Mutations in a minibinder against a transposase-like zinc ribbon protein

The target is the transposase-like zinc ribbon protein from Sulfitobacter.

Target sequence: MDRPVYDADVSSNHWMDLSKALPSIAVDKHFHTEGKCIRRLKSVRWPKGLTCSACGSSNIGKIKTRKPYQCRECRHQFSVTSGTICHRSHLDLQQWFIAAEMIISANVSSRRIELQTSERLKQRFEITYKVAFDLRKKLRTDLILPSGGLIGRCICVKQSAETQEHVALHKS

Starting binder sequence: MKLKTKTKKIKNKSGREITLVGILVEDTVVLMFYFSDNKNKQPVFVEVLPRKDNYSEKDFSYVPESLKDLEKIIEFAKEVAKL

Predicted structure:
């Protein structure tokens, strides 16, 4: 059964609101370790407790592997990035956070600066232009979501709790 | 810039109800899903695709275990691309 299509405008207020919610210091200083980034992503992603990305169960245990969570119902093993746009990335989570800050800042500055974002990412992370272009494109699809999506909500630490909870893409 | 969304409830092959979520942003299709009782309301990411008339399995680099019905995912992607 098909659902109604909902239209939304992503306005200049969206990018400005995200920019104002960024930390007072640079994102790389605020989130200066990978562990801090992981803890932030976990807290934003699962405020009501871990759920399995494969079956949705909340019966989750810990294991001593790179994917430290295992669903006790379906045995799926996952990490904080499983089922996110960061999945299978060679970039550190901090790099994703820094890239998100750069994209937000570019969108509130000027069209000229926005068009240069892939090149600036390439230079900042010393990656290929193709990797930078794909990173920017993928991350931008998250940042345009309500409240800045998953990664946007991670770095926009000044957002209210109500804003952080506003993630609906459709009326239920 | 316009953000168009579509949702579709389906049952996966194990009979569990899931909601597919599609977002059209200009020339890009974003696909996600969540289970109907997802307490965190955080969708699971599936793929980012160029907007096209047709899709095939080669357009998907990763298909979550819970979405083993690739035919339904391909049909949904086509619907989102036409928004």
């Amino acid at each position: 059964m098909d659902r109604p299509v909902y239209d939304a405008d992503v306005s200049s207020n969206h990018w400005m609101d995200l920019s104002k919610a960024l930390p007072s210091i640079a994102v790389d200083k605020h989130f200066h370790t990978e562990g801090k980034c992981i803890r932030r992503l976990k807290s934003v992603r699962w405020p009501k407790g871990l759920t399995c990305s494969a079956c949705g169960s909340s019966n989750i245990g810990k294991i001593k592997t790179r994917k430290p969570y295992q669903c006790r119902e379906c045995r799926h093993q996952f990490s904080v990035t499983s089922g996110t746009i960061c999945h299978r990335s060679h970039l550190d989570l901090q790099q994703w956070f820094i890239a998100a800050e750069m994209i937000i800042s570019a969108n509130v500055s000027s069209r000229r600066i926005e068009l240069q974002t892939s090149e600036r990412l390439k230079q900042r992370f010393e990656i290929t232009y193709k990797v930078a272009f794909d990173l920017r494109k993928k991350l931008r699809t998250d940042l345009i979501l309500p409240s800045g999506g998953l990664i946007g909500r991670c770095i926009c630490v000044k957002q209210s709790a109500e804003t952080q909870e506003h993630v609906a893409l459709h009326k239920s | 810039m316009k953000l168009k969304t579509k949702t579709k409830k389906i049952k996966n092959k194990s009979g569990r109800e899931i909601t597919l979520v599609g977002i059209l942003v200009e020339d890009t299709v974003v696909l996600m899903f969540y289970f109907s009782d997802n307490k965190n309301k955080q969708p699971v990411f599936v793929e980012v695709l160029p907007r096209k008339d047709n899709y095939s399995e080669k357009d998907f680099s990763y298909v979550p275990e819970s979405l083993k019905d690739l035919e339904k995912i391909i049909e949904f992607a086509k619907e989102v691309a036409k928004l």

All structures and binding effects described here are computed predictions, not measurements.

1. If the binder undergoes Asn38 to Gln, its complex with the target is predicted to form about as readily. This loop asparagine only grazes target Thr51, whereas the longer glutamine hydrogen-bonds to the backbone of target Gly56. Binder Asn40 meanwhile loses its hydrogen bonds to the backbone of target Lys48 and Gly49. The starting design remains the incumbent, the best so far and the parent of the next mutant.

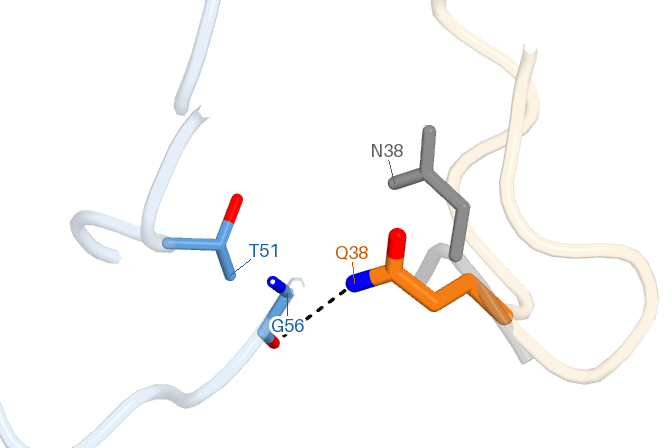
Binder Asn38 to Gln beside target Thr51 and Gly56, with the old side chain gray, the new one orange and target residues blue. Throughout, dashed lines are the polar contacts of just the one model drawn; the text goes by what most predictions agree on, which may be fewer bonds.

2. Upon Met32 to Arg, the complex is predicted to form far less readily. Met32, on the binder's third strand, lightly brushes target Leu169, and the mutant cannot be placed reliably on the target. A charge may be unwelcome in this nonpolar setting, but so faint a contact explains little.

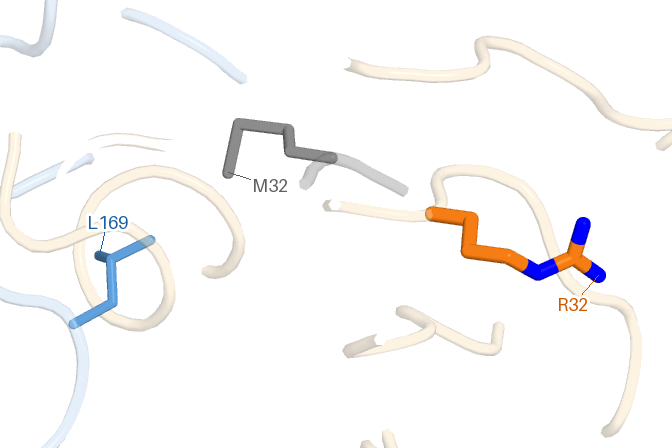
Met32 to Arg, overlaid on the incumbent's pose, near target Leu169.

3. Carrying Asn40 to Ser, Phe45 to Pro and Ser66 to Asp, the binder is greatly impaired in predicted binding relative to the incumbent. No dependable complex emerges. In the incumbent, Asn40 rests on target Trp46, Ser66 hydrogen-bonds to target Ala54, and Phe45 pairs its backbone with target Gly83 while packing against target Thr84 and Ile85. Proline lacks an amide hydrogen and distorts strands, making it a plausible, though unisolated, cause.

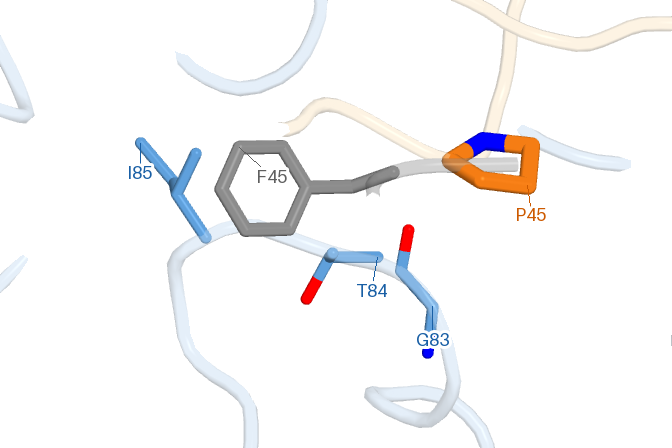
Phe45 to Pro with target Gly83, Thr84 and Ile85.

4. The expected effect of Thr5 to Val, Lys41 to Gly and Phe45 to Tyr is that binding gets much weaker. Binder Thr5 hydrogen-bonds to the backbone of target Tyr6 and Leu169, which valine's side chain cannot do. Glycine removes a side chain that skims target Val167, and tyrosine adds a hydroxyl to the ring beside target Ile85. With the mutant's placement uncertain, these effects cannot be separated.

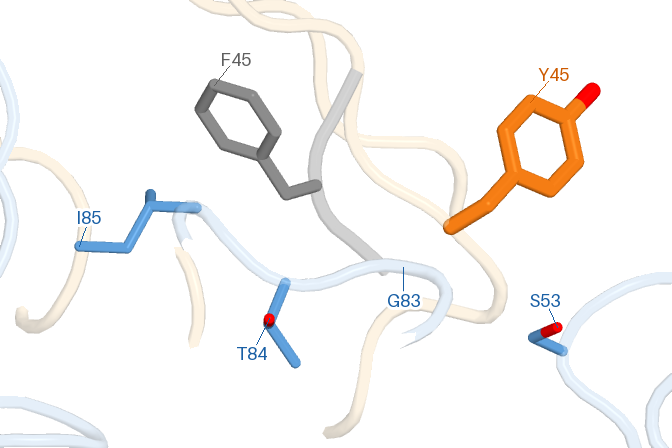
Phe45 to Tyr, overlaid on the incumbent's pose, with target Ser53, Gly83, Thr84 and Ile85.

5. What Val25 to Ile, Asn38 to Gln and Leu83 to Phe do is reduce predicted binding. Binder residue 25 trades target Ile144 for Thr141, Gln38 makes only glancing contact, and Phe83 stays against target Val5. Binder Val44 also leaves target Gly83, and binder Asn40 loses its hydrogen bonds, as it did without net cost in the first mutant. The contacts single out no cause.

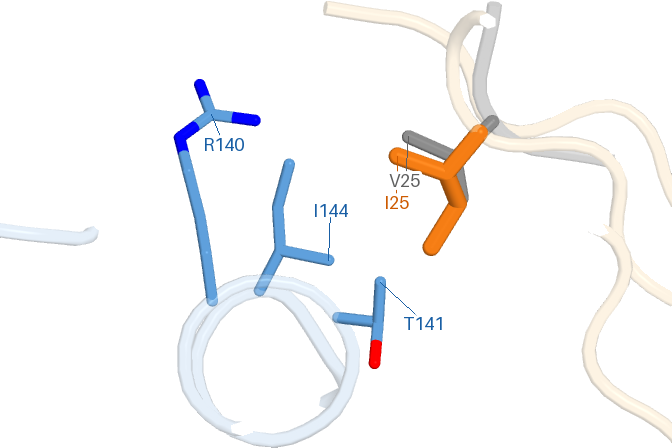
Val25 to Ile with target Arg140, Thr141 and Ile144.

6. If the binder undergoes Leu83 to Tyr, the complex is expected to form about as readily. The binder's terminal leucine lies against target Val5, while tyrosine finds no lasting partner, suggesting that this contact contributes little. The starting design is kept.

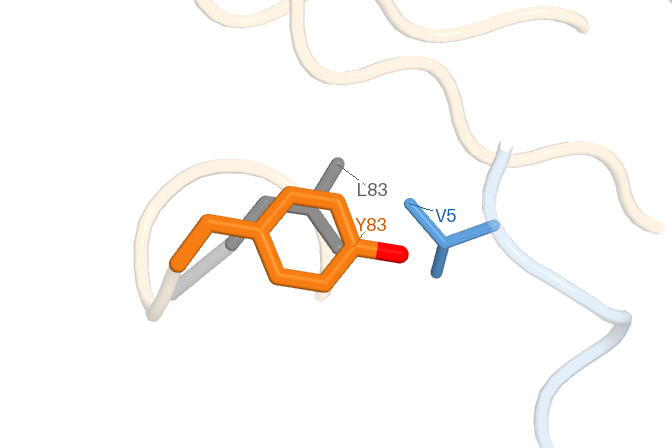
Leu83 to Tyr near target Val5.

7. Upon Thr5 to Val, Val25 to Ile and Leu70 to Phe, the modelled complex forms far less readily. Its geometry is unresolved. Binder position 5 again loses its hydroxyl, and position 25 grows beside target Ile144. Leu70, in the binder's helix, has no regular contact with the target, so phenylalanine there might act through the fold. Both mutants bearing Val5 fare badly, but neither tests it alone.

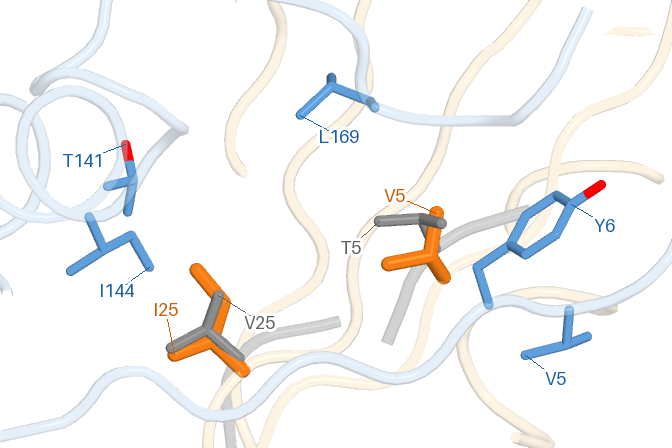
Thr5 to Val and Val25 to Ile, overlaid on the incumbent's pose, with target Tyr6, Thr141, Ile144 and Leu169.

8. Carrying Leu3 to Lys, the binder is severely impaired in predicted binding. Leu3 pairs its backbone with target Ala8 and nestles against target Ala8 and Ile144, whereas the mutant finds no convincing binding mode. The probable reason is that these nonpolar groups cannot compensate lysine's charge for the loss of surrounding water.

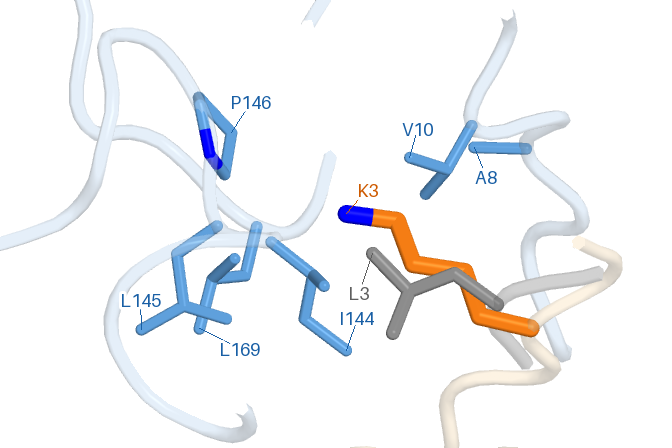
Leu3 to Lys, overlaid on the incumbent's pose, among target Ala8, Val10, Ile144 and Leu145.

9. The expected effect of Asn38 to Gln, Lys39 to Asp and Val46 to Gln is that binding gets much stronger. Gln38 lies against target Gly56 and hydrogen-bonds to its backbone, while Asp39 gives up a faint contact with target Lys48. On the fourth strand, where Val46 had no steady partner, Gln46 pairs backbones with target Gly83 and leans on target Ile85. The binder shifts, bringing its Val25 and Thr28 onto target Thr141 and its Met32 onto target Leu169, though its Asn40 hydrogen bonds and its Val44 contact with target Gly83 disappear. Gln38 alone was neutral, so the gain presumably needs one or both of the other mutations. This mutant becomes the incumbent.

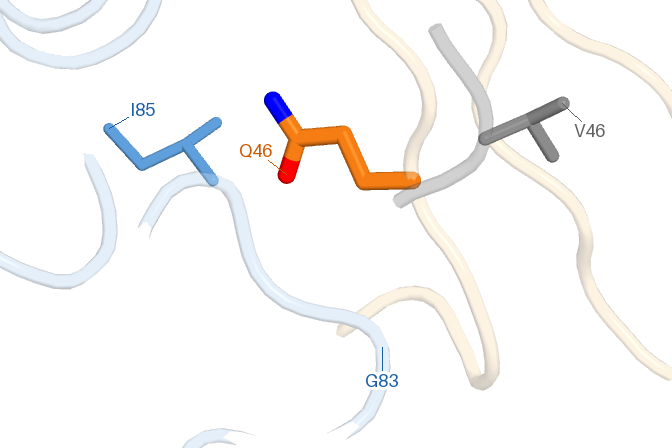
Val46 to Gln with target Gly83 and Ile85.

10. What Leu3 to Gly, Thr19 to Ser and Gln46 to Thr do is sharply reduce predicted binding. Gly3 makes a backbone hydrogen bond with target Ala8 but cannot cover target Ile144 and Leu145 as leucine does. Ser19 loses threonine's contact with target His170, while Thr46 preserves the contacts of glutamine. Lost nonpolar packing at position 3 is a reasonable suspect, although it is not isolated.

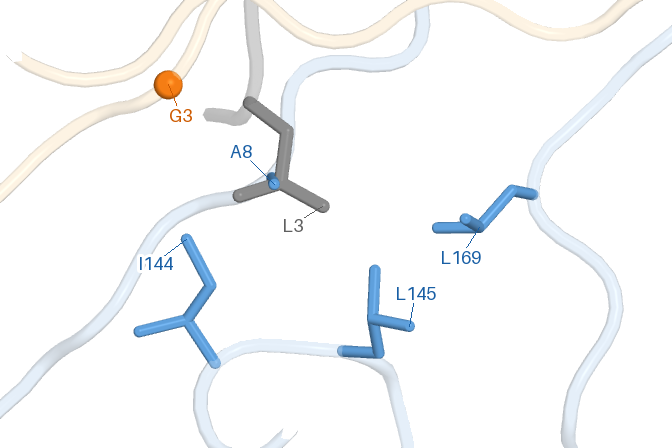
Leu3 to Gly with target Ala8, Ile144 and Leu145.

11. If the binder undergoes Val48 to Gln, the complex is predicted to form more readily. From the fourth strand, valine scarcely reaches target Ile85, Lys138 and Thr141. Glutamine packs against them and hydrogen-bonds to the Lys138 backbone, so its length and amide tip both appear useful. As the binder shifts, its Ile23, Gln42 and Ser66 settle against target Leu145, Arg45 and Ala54 respectively, while its Val30 and Pro64 lose packing. This mutant becomes the incumbent.

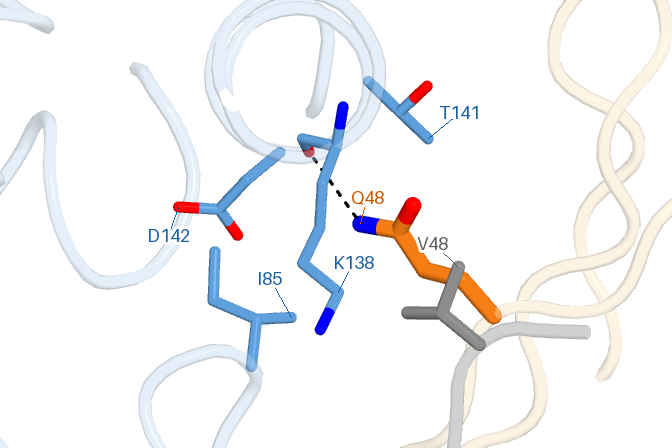
Val48 to Gln with target Ile85, Lys138 and Thr141.

12. Upon Thr5 to Asp, Val25 to His and Glu26 to Leu, the complex is expected to form far less readily. Binder position 5 makes only light contact before and after. His25 leaves target Thr141 and engages target Asp7 and Asp9, and Leu26 forfeits glutamate's salt bridge with target Arg140. The binder moves and gains hydrogen bonds to target Asp142 and His76, but its Leu3 loses backbone pairing with target Ala8 and packing with target Leu145. The new polar contacts apparently cannot replace those lost.

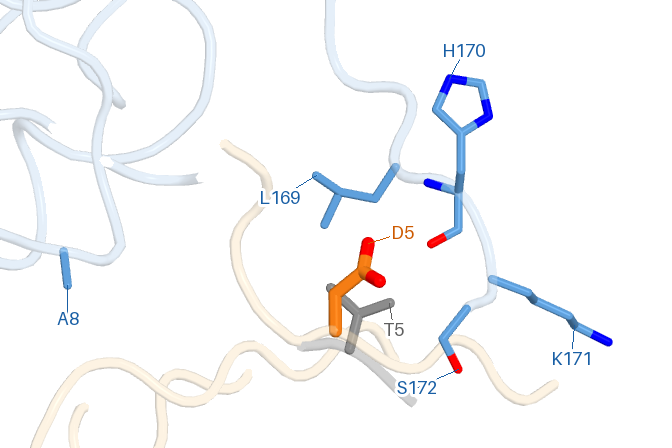
Thr5 to Asp with target Ala8, Leu169, His170 and Ser172.

13. Carrying Met1 to Gly, Val30 to Phe and Gln38 to Lys, the binder is impaired in computed binding relative to the incumbent. Phe30 spreads over target Ile85, Thr141, Asp142 and Leu145, where valine hardly met Thr141. However, Gly1 loses backbone pairing with target Val10, and Lys38 loses the hydrogen bond to target Gly56. These losses may outweigh the added packing, or the ring itself may fit poorly.

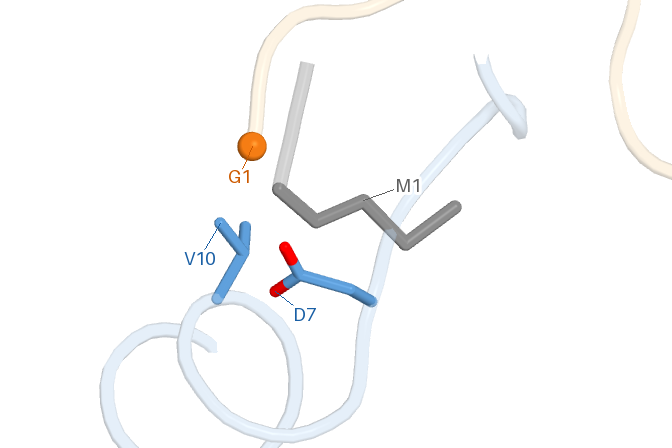
Met1 to Gly with target Asp7 and Val10.

14. The predicted effect of Lys2 to Asn is that binding gets neither appreciably stronger nor weaker. Lysine brushes target Ala8 and Asp9, and asparagine only Asp9. With no salt bridge to lose, the charge seems dispensable. The incumbent stands.

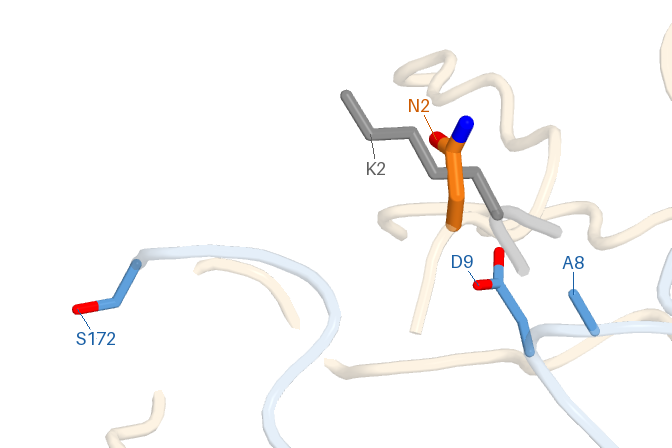
Lys2 to Asn near target Ala8 and Asp9.

15. What Leu3 to Phe, Gln46 to Arg and Gln48 to Asn do is greatly reduce predicted binding. No trustworthy arrangement results, so explanations are tentative. Phenylalanine may crowd the space leucine fills among target Ala8, Val10, Ile144 and Leu145. Arginine adds charge where the binder pairs with target Gly83, and asparagine may be too short to reach the backbone of target Lys138.

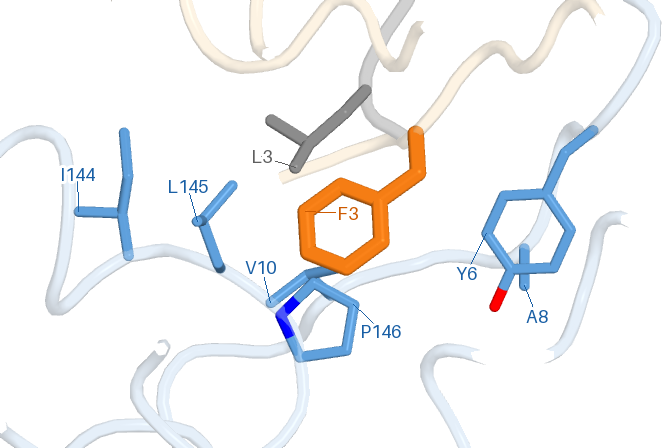
Leu3 to Phe among target Ala8, Val10, Ile144 and Leu145.

16. If the binder undergoes Asp27 to Trp, Asn40 to Tyr and Tyr62 to Asp, the complex is predicted to form about as readily. Trp27 abandons a salt bridge with target Lys137, while Asp62 makes one with target Arg88, against which tyrosine simply rested. Previously unengaged, binder position 40 now meets target Pro4, Leu169 and Lys171, but binder Leu3 slips off target Leu145. Gains and losses may cancel, and the mutations are not kept.

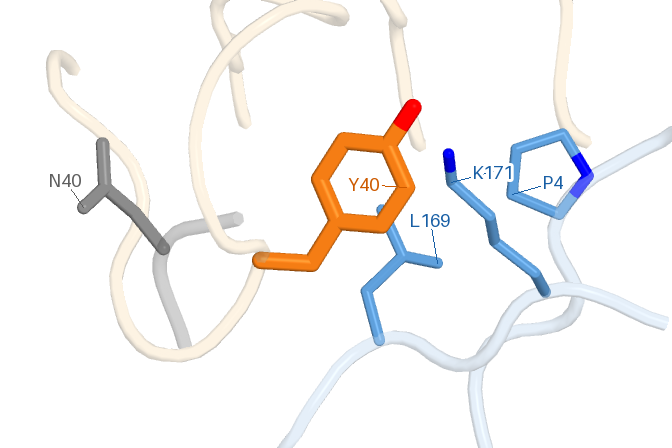
Asn40 to Tyr with target Pro4, Leu169 and Lys171.

17. Upon Ile23 to Phe, Asn40 to Ser and Gln46 to Val, the modelled complex forms about as readily. Phe23 retains target Leu145 and exchanges target Leu169 for Pro146 and Ala168, while Ser40 just grazes target His170. Val46 keeps the backbone bond to target Gly83, suggesting that glutamine is not essential there in this setting. The incumbent is retained.

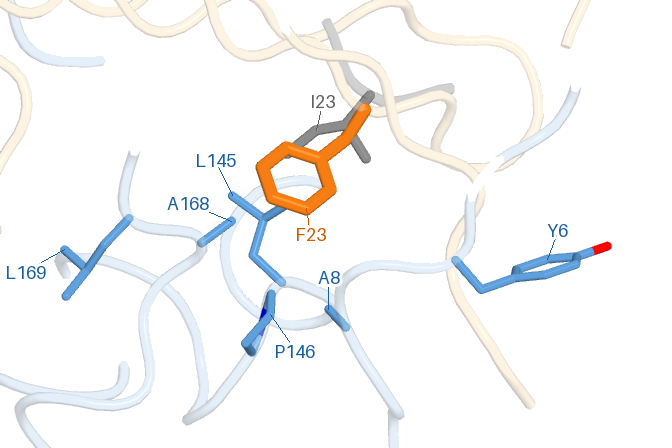
Ile23 to Phe with target Leu145, Pro146, Ala168 and Leu169.

18. Carrying Glu26 to Lys, the binder is impaired in predicted binding. The loop glutamate forms a salt bridge with target Arg140, and lysine puts a positive charge beside that same arginine. Repulsion in place of attraction probably accounts for the decline, despite new packing of binder Met1 against target Ile144.

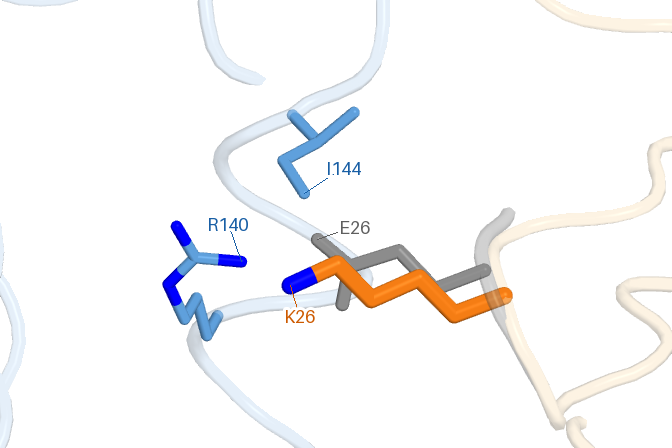
Glu26 to Lys with target Arg140 and Ile144.

The best design overall is mutant 11, which carries Asn38 to Gln, Lys39 to Asp, Val46 to Gln and Val48 to Gln. It is predicted to bind far better than the starting design, and its interface is modelled with confidence.

Final binder sequence: MKLKTKTKKIKNKSGREITLVGILVEDTVVLMFYFSDQDNKQPVFQEQLPRKDNYSEKDFSYVPESLKDLEKIIEFAKEVAKL

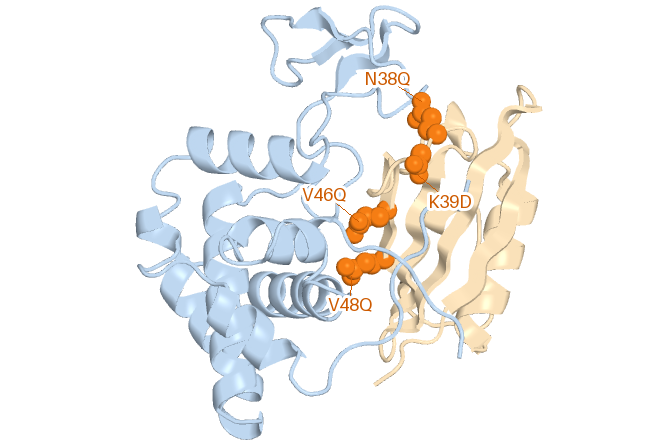
The final complex, with the target pale blue, the binder pale orange and the side chains that differ from the start as orange spheres.

The predictions favor a binder that engages the target's exposed backbone. Binder positions 1, 3 and 46 pair through their main chains with target Val10, Ala8 and Gly83, while glutamines at 38 and 48 reach the backbone of target Gly56 and Lys138. Only Gln48 shows a benefit as a single mutation.

They also favor nonpolar cover for target Thr141, Ile144 and Leu145, supplied by leucine at binder position 3, valine at 25 and a hydrophobic residue at 23. An acidic side chain at binder position 26 suits target Arg140. Binder Phe35, lying across target Ala54 to Gly56, is part of the interface but goes untested. Binder positions 2 and 83 appear tolerant.

The clearest things to avoid are positive charges at binder positions 3, 26 and 32. Removing the side chain at 3 and replacing Thr5 or Phe45 also look unfavorable, although that evidence comes only from combined mutations. Added contacts do not by themselves improve predicted binding, particularly when established hydrogen bonds or salt bridges are lost alongside them.